The target is a thioredoxin-like fold domain-containing protein from a virus.

Target sequence: MKLATASWCVNCTPVKKYIEKHKLNIELLDIDKDMDEARKAGVRSIPALILEGKVSHIGAEQIINYLEEK

Starting nanobody, with both chains numbered sequentially from their first residue: QVQLQESGGGLVQAGGSLRLSCAASGRFDLMGPAGWYRQAPGKERELVATITSEGSTKYADSVRGRFTIARDNAKNTVYLQMNSLNPEDTAVYYCNAAAHDLETNRGAFYWGQGTQVTVSS

Predicted starting complex, target first:
């Protein structure tokens, strides 16, 4: 499970804070360093949650709702 | 409203050079990575080169030593210098870049519409 993100991504901040607060084990995919990996996973906007190499949820609200339900 | 526009394509003889430009328009900044991809008829779109916001570059093996990607952040423009062109470089070249829309504060990847490069023998 990876979170596609960037340091300049304002809308990524709520997701990163949620992950830190709940100590979730989610790897960060920095789109600036791994642009082609993000493209191959289907990332078109950030934040995006990647499950098994593919985008599953987009935007902070959808991602946090998913993480809460797990 | 955010758009990437490629320019600089055209017809060139083998051994020649072209310089592609990718300029952004609208209320945004190029904030993250940019890259050039290409698609020849009947083939999948393939990576040509990428450049990070800090200027680090990567190249496909087929273009290493012949192509150079560069960026000018003050102009929100990405370039691809293509030297020693051969007919196998014939393709539509696409710019892809991460941009921050200043109006919506949204980060996303954008694609240009493409520019044709045709290399004749």
């Amino acid at each position: 499970m990876k979170l596609a993100t960037a340091s300049w991504c304002v809308n990524c901040t709520p997701v990163k804070k949620y992950i830190e607060k709940h100590k979730l084990n989610i790897e960060l995919l920095d789109i600036d360093k791994d642009m082609d990996e993000a493209r191959k996973a289907g990332v078109r906007s950030i934040p995006a949650l990647i499950l098994e190499g593919k985008v599953s949820h987009i935007g902070a609200e959808q991602i946090i709702n998913y993480l809460e339900e797990k | 409203q955010v758009q990437l526009q490629e320019s600089g394509g055209g017809l060139v003889q083998a051994g020649g050079s072209l310089r592609l430009s990718c300029a952004a328009s609208g209320r945004f900044d190029l904030m993250g990575p940019a890259g050039w991809y290409r698609q020849a008829p009947g083939k999948e779109r393939e990576l040509v080169a990428t450049i990070t916001s800090e200027g680090s570059t990567k190249y496909a093996d087929s273009v290493r030593g012949r192509f150079t990607i560069a960026r000018d952040n003050a102009k929100n423009t990405v370039y691809l210098q293509m030297n020693s062109l051969n007919p196998e470089d014939t393709a539509v070249y696409y710019c892809n870049a991460a941009a921050h829309d200043l109006e919506t504060n949204r980060g996303a990847f954008y694609w240009g519409q493409g520019t044709q490069v045709t290399v004749s023998s």

The structures and the binding verdicts below all come from computational prediction; nothing here was measured in a lab.

The first mutant carried two CDR3 swaps, N96->D and N105->G. It was much less likely to bind than the parent, by the model. In the parent, N96 sat against target M35 and N105 against target V10. D96 instead formed salt bridges with target R39 and R44, while G105 kept only backbone hydrogen bonds, to V10 and N11. Framework residues Y37 and L47 lost contacts with target D36, and Y37 also came away from R39. The new salt bridges probably did not repay those losses. The parent stayed as it was.

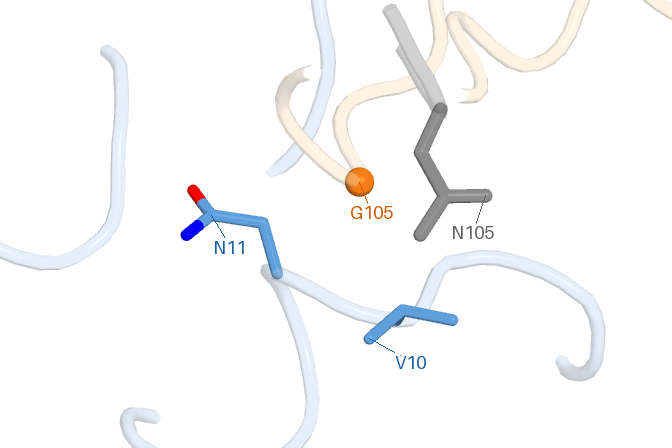
Close-up of N105->G near target V10 and N11, with the old side chain in gray, the new one in orange and the target's residues in blue. Only one of the repeated predictions is pictured each time, with dashes for its possible hydrogen bonds; the text goes by what most predictions agree on, which may be fewer bonds.

Next, N105->G was paired with another CDR3 swap, F109->K. Predicted binding was greatly reduced, and the parent was kept. F109 had been lying against target I31, M35, V43 and R44, with its backbone hydrogen-bonded to R44's backbone. The model could not place either new residue reliably. A likely reason is that lysine puts a charge where an aromatic ring had been among largely nonpolar side chains, next to the like-charged R44.

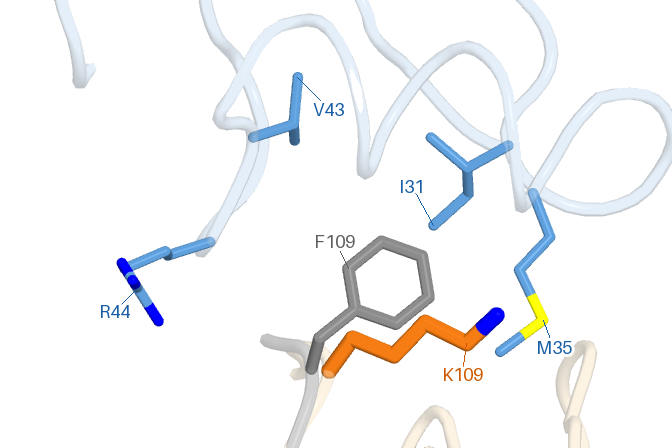
Close-up of F109->K, laid onto the earlier design's pose, with target I31, M35, V43 and R44.

The third mutant combined N96->R and N105->D, both in CDR3. By the model it was far less likely to bind, so neither swap was carried forward. R96 still touched target M35, reached R39 and hydrogen-bonded to the backbone of V43. D105 kept its contact with V10 and added a backbone hydrogen bond with N11. On paper these contacts look richer than the parent's, so they do not explain the drop.

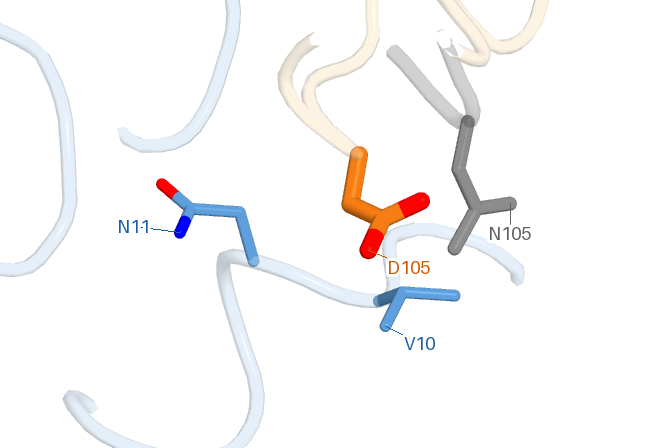
Close-up of N105->D with target V10 and N11.

G35->Y in CDR1 came together with A97->P in CDR3. This too was much less likely to bind, by the model, and the parent was unchanged. Both original residues had only grazed target M35. Y35 lay against M35 and R39, but P97 held no lasting contact, and Y37 and L47 lost their contacts with target D36. Perhaps the bulky tyrosine crowded out its framework neighbors, though the proline may share the blame.

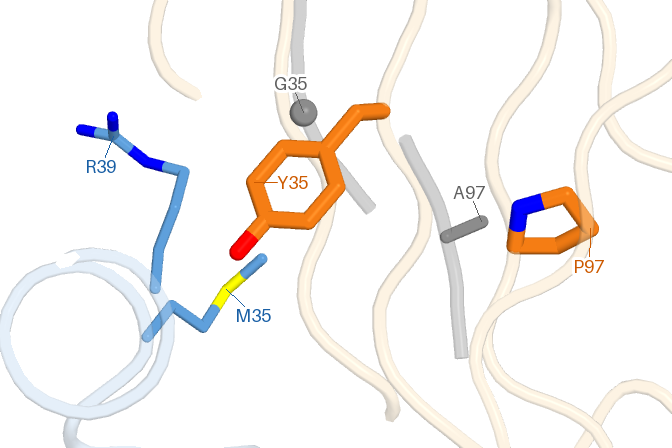
Close-up of G35->Y and A97->P with target M35 and R39.

Another pair joined CDR1 and CDR3: G32->D and N105->T. Predicted binding fell sharply, and the parent carried on. G32 had lightly touched target W8 and D32, and N105 had rested on V10. Neither replacement settled into a dependable position. Aspartate at 32 would bring a negative charge toward the target's own D32, a plausible source of repulsion, but the threonine was never tested apart from it.

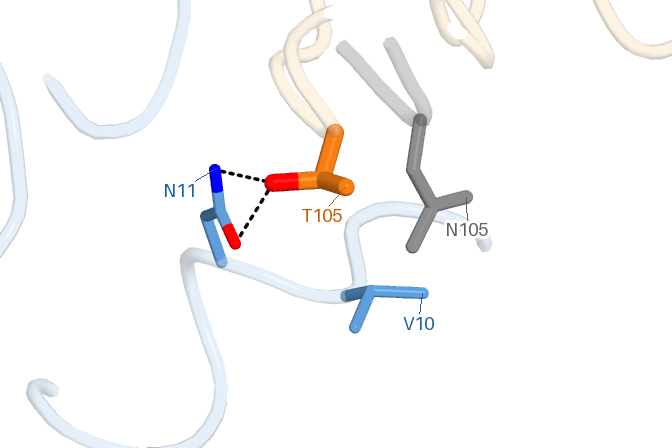
Close-up of N105->T with target V10 and N11.

The sixth mutant had T52->S in CDR2 and F109->M in CDR3. It was much less likely to bind, by the model, and was dropped. S52 lost the contact T52 had made with target D32. M109 still covered I31, M35 and V43, added R39 and kept its backbone bonding with R44. Contact with R44's side chain was gone, however, as was L47's with D36. Methionine is nonpolar but not aromatic, which may be part of the cost.

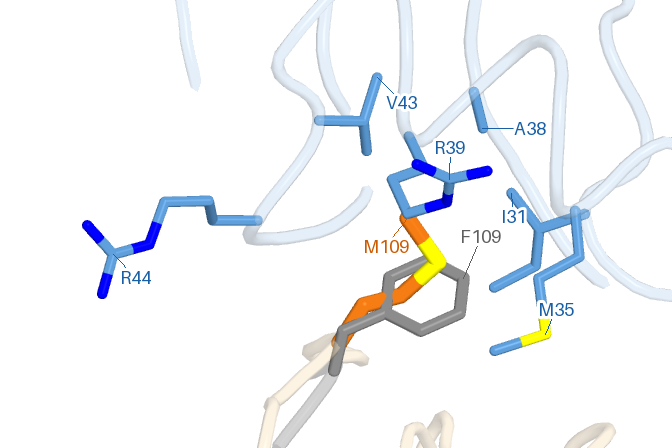
Close-up of F109->M with target I31, M35, A38, R39, V43 and R44.

A single CDR2 swap followed, S53->G. Predicted binding was about the same, and the parent was retained. S53 had hydrogen-bonded to target D32 through both its backbone and its side chain, and G53 held no steady contact at all. N105 also let go of V10. That this cost nothing suggests the serine's hydrogen bonds, exposed as they were to competition from water, were worth little in the prediction.

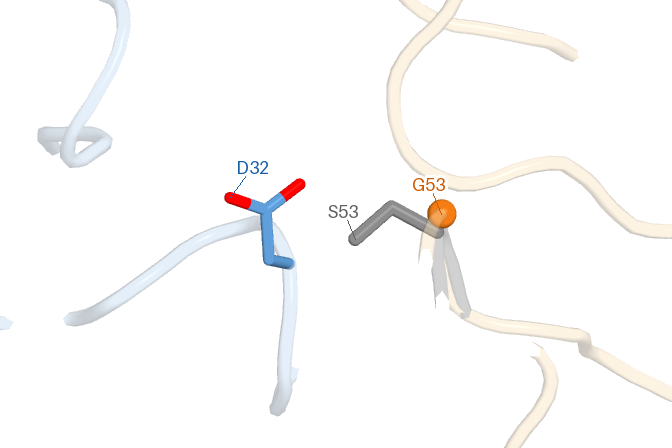
Close-up of S53->G with target D32.

A34->P, in CDR1, was also tried alone. It left the mutant much less likely to bind, by the model, and the parent stood. A34 had only brushed target M35, so little direct contact was at stake, yet the model found no dependable placement for P34. Proline restricts the backbone, and the loop may no longer have taken the shape its neighbors needed.

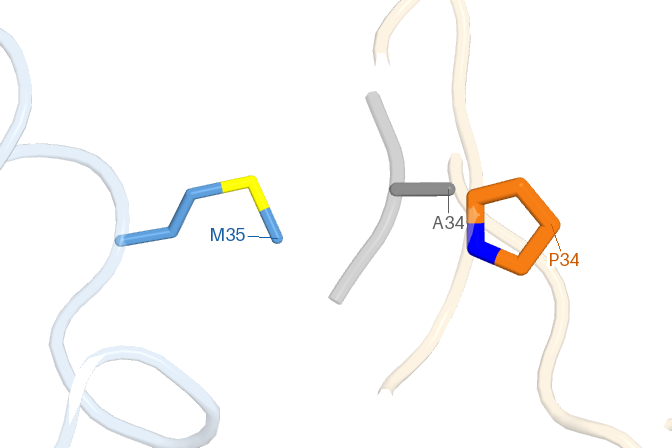
Close-up of A34->P with target M35.

S53->R in CDR2 was then combined with R106->K in CDR3. Predicted binding improved, and both swaps were carried into a new parent. R53 gave up serine's hydrogen bonds to target D32 and only grazed W8, while K106 merely skimmed N11. Elsewhere, binder K58 gained a salt bridge with target D34. Extra positive charge at 53, near the acidic D32 and D34, may have helped, but the contacts are thin evidence and the two swaps were not separated.

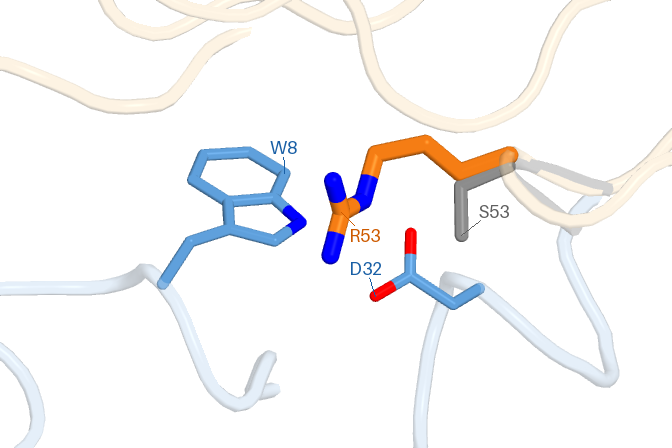
Close-up of S53->R with target W8 and D32.

On this new parent, G35->A in CDR1 was joined by F109->I in CDR3. The mutant was far less likely to bind, by the model, and the parent remained. A35 made no steady contact. I109 kept target I31 and V43 and the backbone bonding with R44, but lost M35 and A38. T50 also left M35, and K58's salt bridge disappeared. Isoleucine is greasy but has no flat ring, so it may cover this patch less fully than phenylalanine.

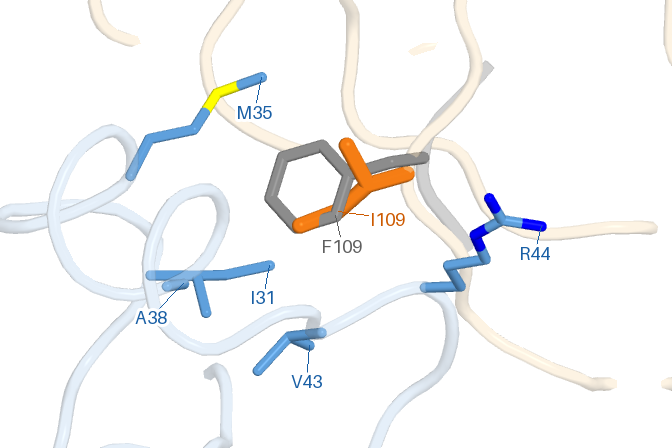
Close-up of F109->I with target I31, M35, A38, V43 and R44.

G35->A returned alongside H100->Q in CDR3. Predicted binding was again much reduced, and neither swap was kept. Q100 held on to target W8, where H100 had sat, and added contact and a hydrogen bond to the backbone of V10. N105 and K106 gained contacts as well, and A35 now touched M35. Against that, T50 lost M35 and K58 lost D34. The contact changes do not account for so large a fall.

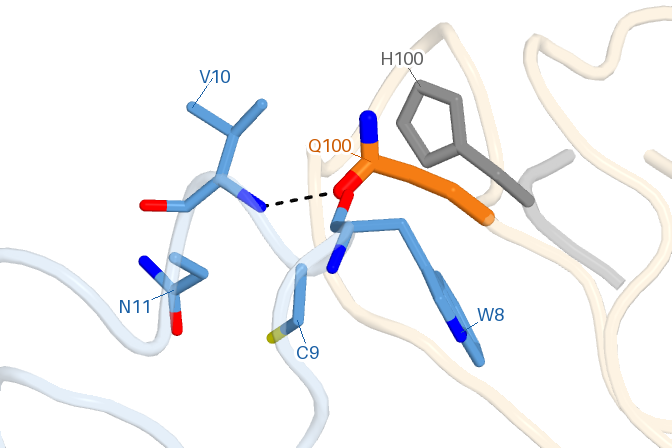
Close-up of H100->Q with target W8, C9, V10 and N11.

P33->V, a lone swap in CDR1, came next. It made the design more likely to bind, by the model, and V33 joined the parent. P33 had rested on target D32 and M35. V33 kept both contacts and added a hydrogen bond from its own backbone to D32. Proline lacks the backbone N–H that valine has, which probably explains the new bond. The gain came even though K58's salt bridge with D34 was lost.

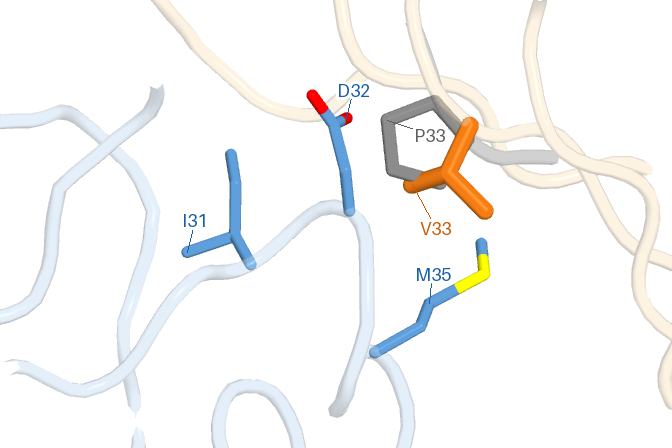
Close-up of P33->V with target I31, D32 and M35.

Two larger aromatic residues were then introduced, G35->F in CDR1 and T50->Y in CDR2. Predicted binding dropped heavily, and the parent was kept. F35 lay on target M35 and R39, and Y50 stayed on M35 as T50 had. But L30 lost W8, V33 lost its packing on D32, and Y37 lost its hydrogen bond to D36. Two bulky rings may simply have pushed neighboring residues out of place.

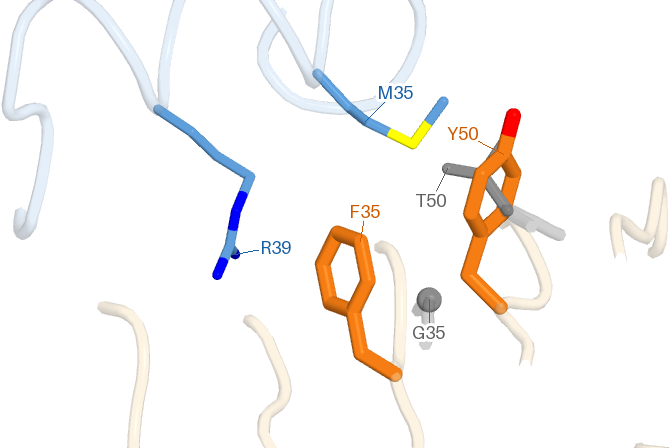
Close-up of G35->F and T50->Y with target M35 and R39.

Two CDR3 residues changed in the next mutant, K106->R and A108->V. It was more likely to bind, by the model, and became the parent, with position 106 back to its starting arginine. R106 lay against target N11, which K106 had only skimmed. V108 touched R44 and S45 lightly, where A108 had rested on S45. N105 regained V10 and paired backbone to backbone with N11. Arginine's broader head group may explain its closer contact, but the gain belongs to the pair.

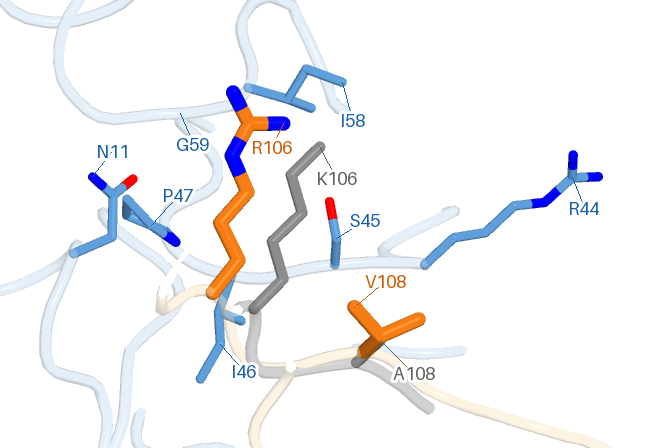
Close-up of K106->R and A108->V with target N11, R44, S45, I46, P47, I58 and G59.

L30->V and G32->L, both in CDR1, were tried together. Predicted binding was reduced, though less drastically than in many earlier mutants, and the parent stayed. L30 had been packed against target W8. V30 lost that contact, while L32 picked it up. F109 no longer touched V43, and binder E54 ended up near target D32, two negative charges side by side. That repulsion may have contributed.

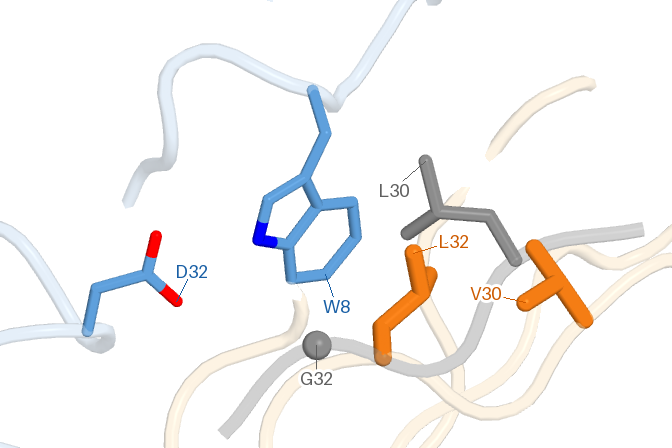
Close-up of L30->V and G32->L with target W8 and D32.

V33->I in CDR1 was paired with G107->P in CDR3. The mutant was much less likely to bind, by the model, so V33 and G107 both stayed. G107 had paired with target I46 through backbone hydrogen bonds, and V33 had held D32 and M35. Neither new residue could be positioned with confidence. Proline cannot offer a backbone N–H, so the pairing with I46 was probably compromised.

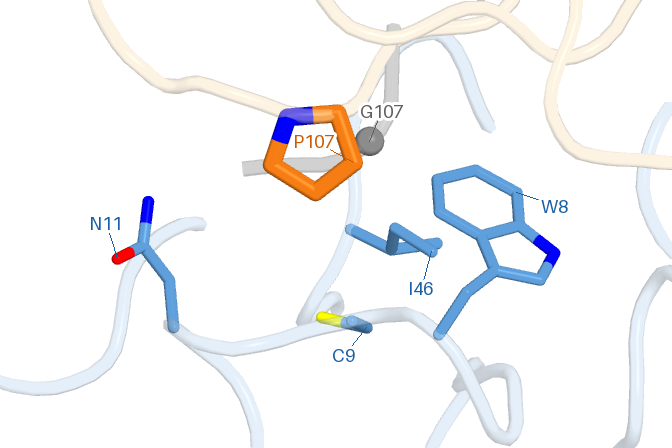
Close-up of G107->P with target W8, C9, N11 and I46.

F109->M came back, this time with T50->I in CDR2. Once more predicted binding was greatly reduced, and the parent was unchanged. M109 touched target I31, M35, V43, A38 and R39 and kept its backbone bonds with R44, but not the side-chain packing there. I50 lost T50's steady contact with M35, and Y37 and L47 lost their packing on D36. As before, an aromatic ring seems to do something here that a flexible nonpolar chain does not.

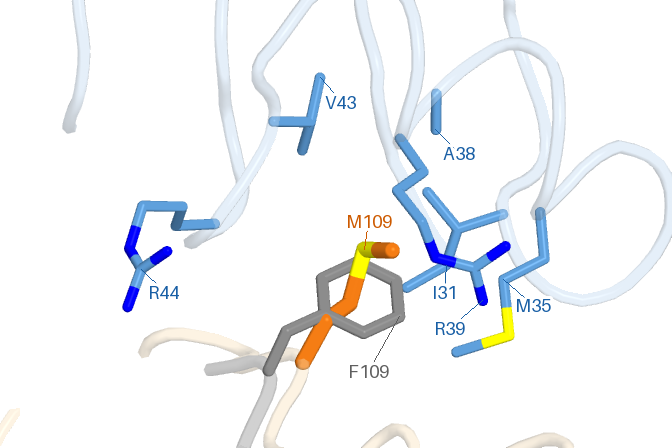
Close-up of F109->M with target I31, M35, A38, R39, V43 and R44.

Another mutant put V33->P, a return to the starting residue, together with G107->P. It was far less likely to bind, by the model, and was not adopted. P33 touched target I31, D32 and M35 but lacked V33's backbone hydrogen bond to D32. P107 packed on W8 and I46 without the backbone pairing to I46. L30 and A98 also lost W8, and N105 lost V10. Losing that backbone pairing is a likely contributor.

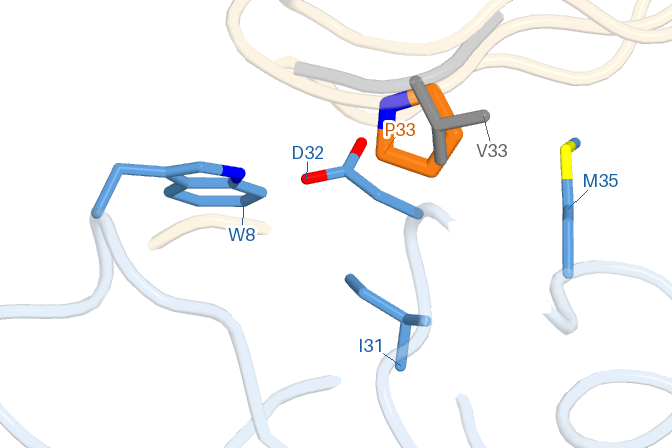
Close-up of V33->P with target W8, I31, D32 and M35.

F109->S was tested by itself in CDR3. Predicted binding collapsed relative to the parent, which was kept. S109 preserved the backbone hydrogen bonds with target R44 but lost every side-chain contact with I31, M35, V43 and R44. Y37 and L47 also lost their packing on D36. Serine is small and polar, so it probably leaves this largely nonpolar patch uncovered.

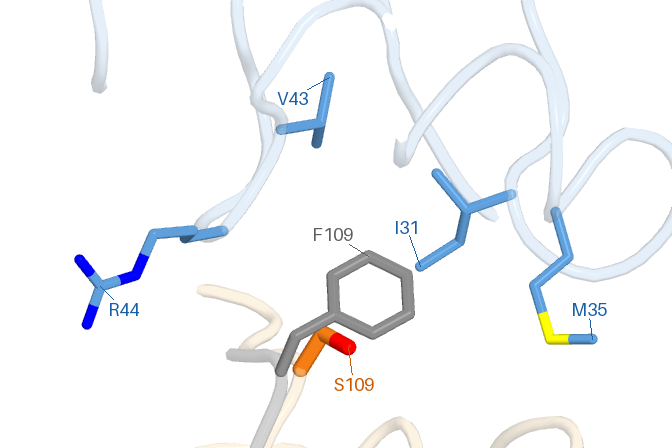
Close-up of F109->S with target I31, M35, V43 and R44.

The parent at this point, and the best design overall, differs from the start by P33->V, S53->R and A108->V. It is predicted to be far more likely to bind than the starting nanobody: QVQLQESGGGLVQAGGSLRLSCAASGRFDLMGVAGWYRQAPGKERELVATITREGSTKYADSVRGRFTIARDNAKNTVYLQMNSLNPEDTAVYYCNAAAHDLETNRGVFYWGQGTQVTVSS

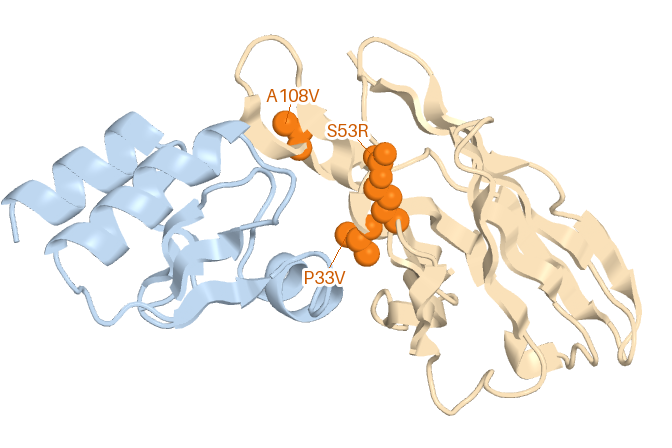
The whole final complex, with the target in pale blue, the binder in pale orange and the side chains that differ from the start as orange spheres.

Taken together, the predictions favor a binder that fills the patch formed by target I31, M35, V43 and R44 with an aromatic side chain at 109. Serine alone failed there, and lysine, methionine and isoleucine failed in company with other swaps. At 33, valine was favored over proline, seemingly for its extra backbone hydrogen bond to D32. Position 107 looks best left as glycine, which pairs with I46; proline there failed twice, each time with a change at 33.

Small residues are the safer choice at 34 and 35: proline at 34 failed alone, and alanine, tyrosine and phenylalanine at 35 all failed in pairs. N96, against M35, and N105, against V10 and N11, also seem best kept, though their replacements were never tested alone. The same doubt covers T50 on M35, and L30 and H100 on W8. Framework Y37 and L47 reach D36, and several poor mutants lost those contacts, though neither residue was itself changed.

Position 53 is more forgiving: glycine was neutral, and arginine came in with an improving pair. Valine at 108 has similar support, from a pair that also restored R106. Near the target's acidic D32, D34 and D36, positive or neutral side chains look more sensible than negative ones. Finally, a new contact is not a gain in itself, since several mutants added salt bridges or hydrogen bonds and were still predicted to bind far less well.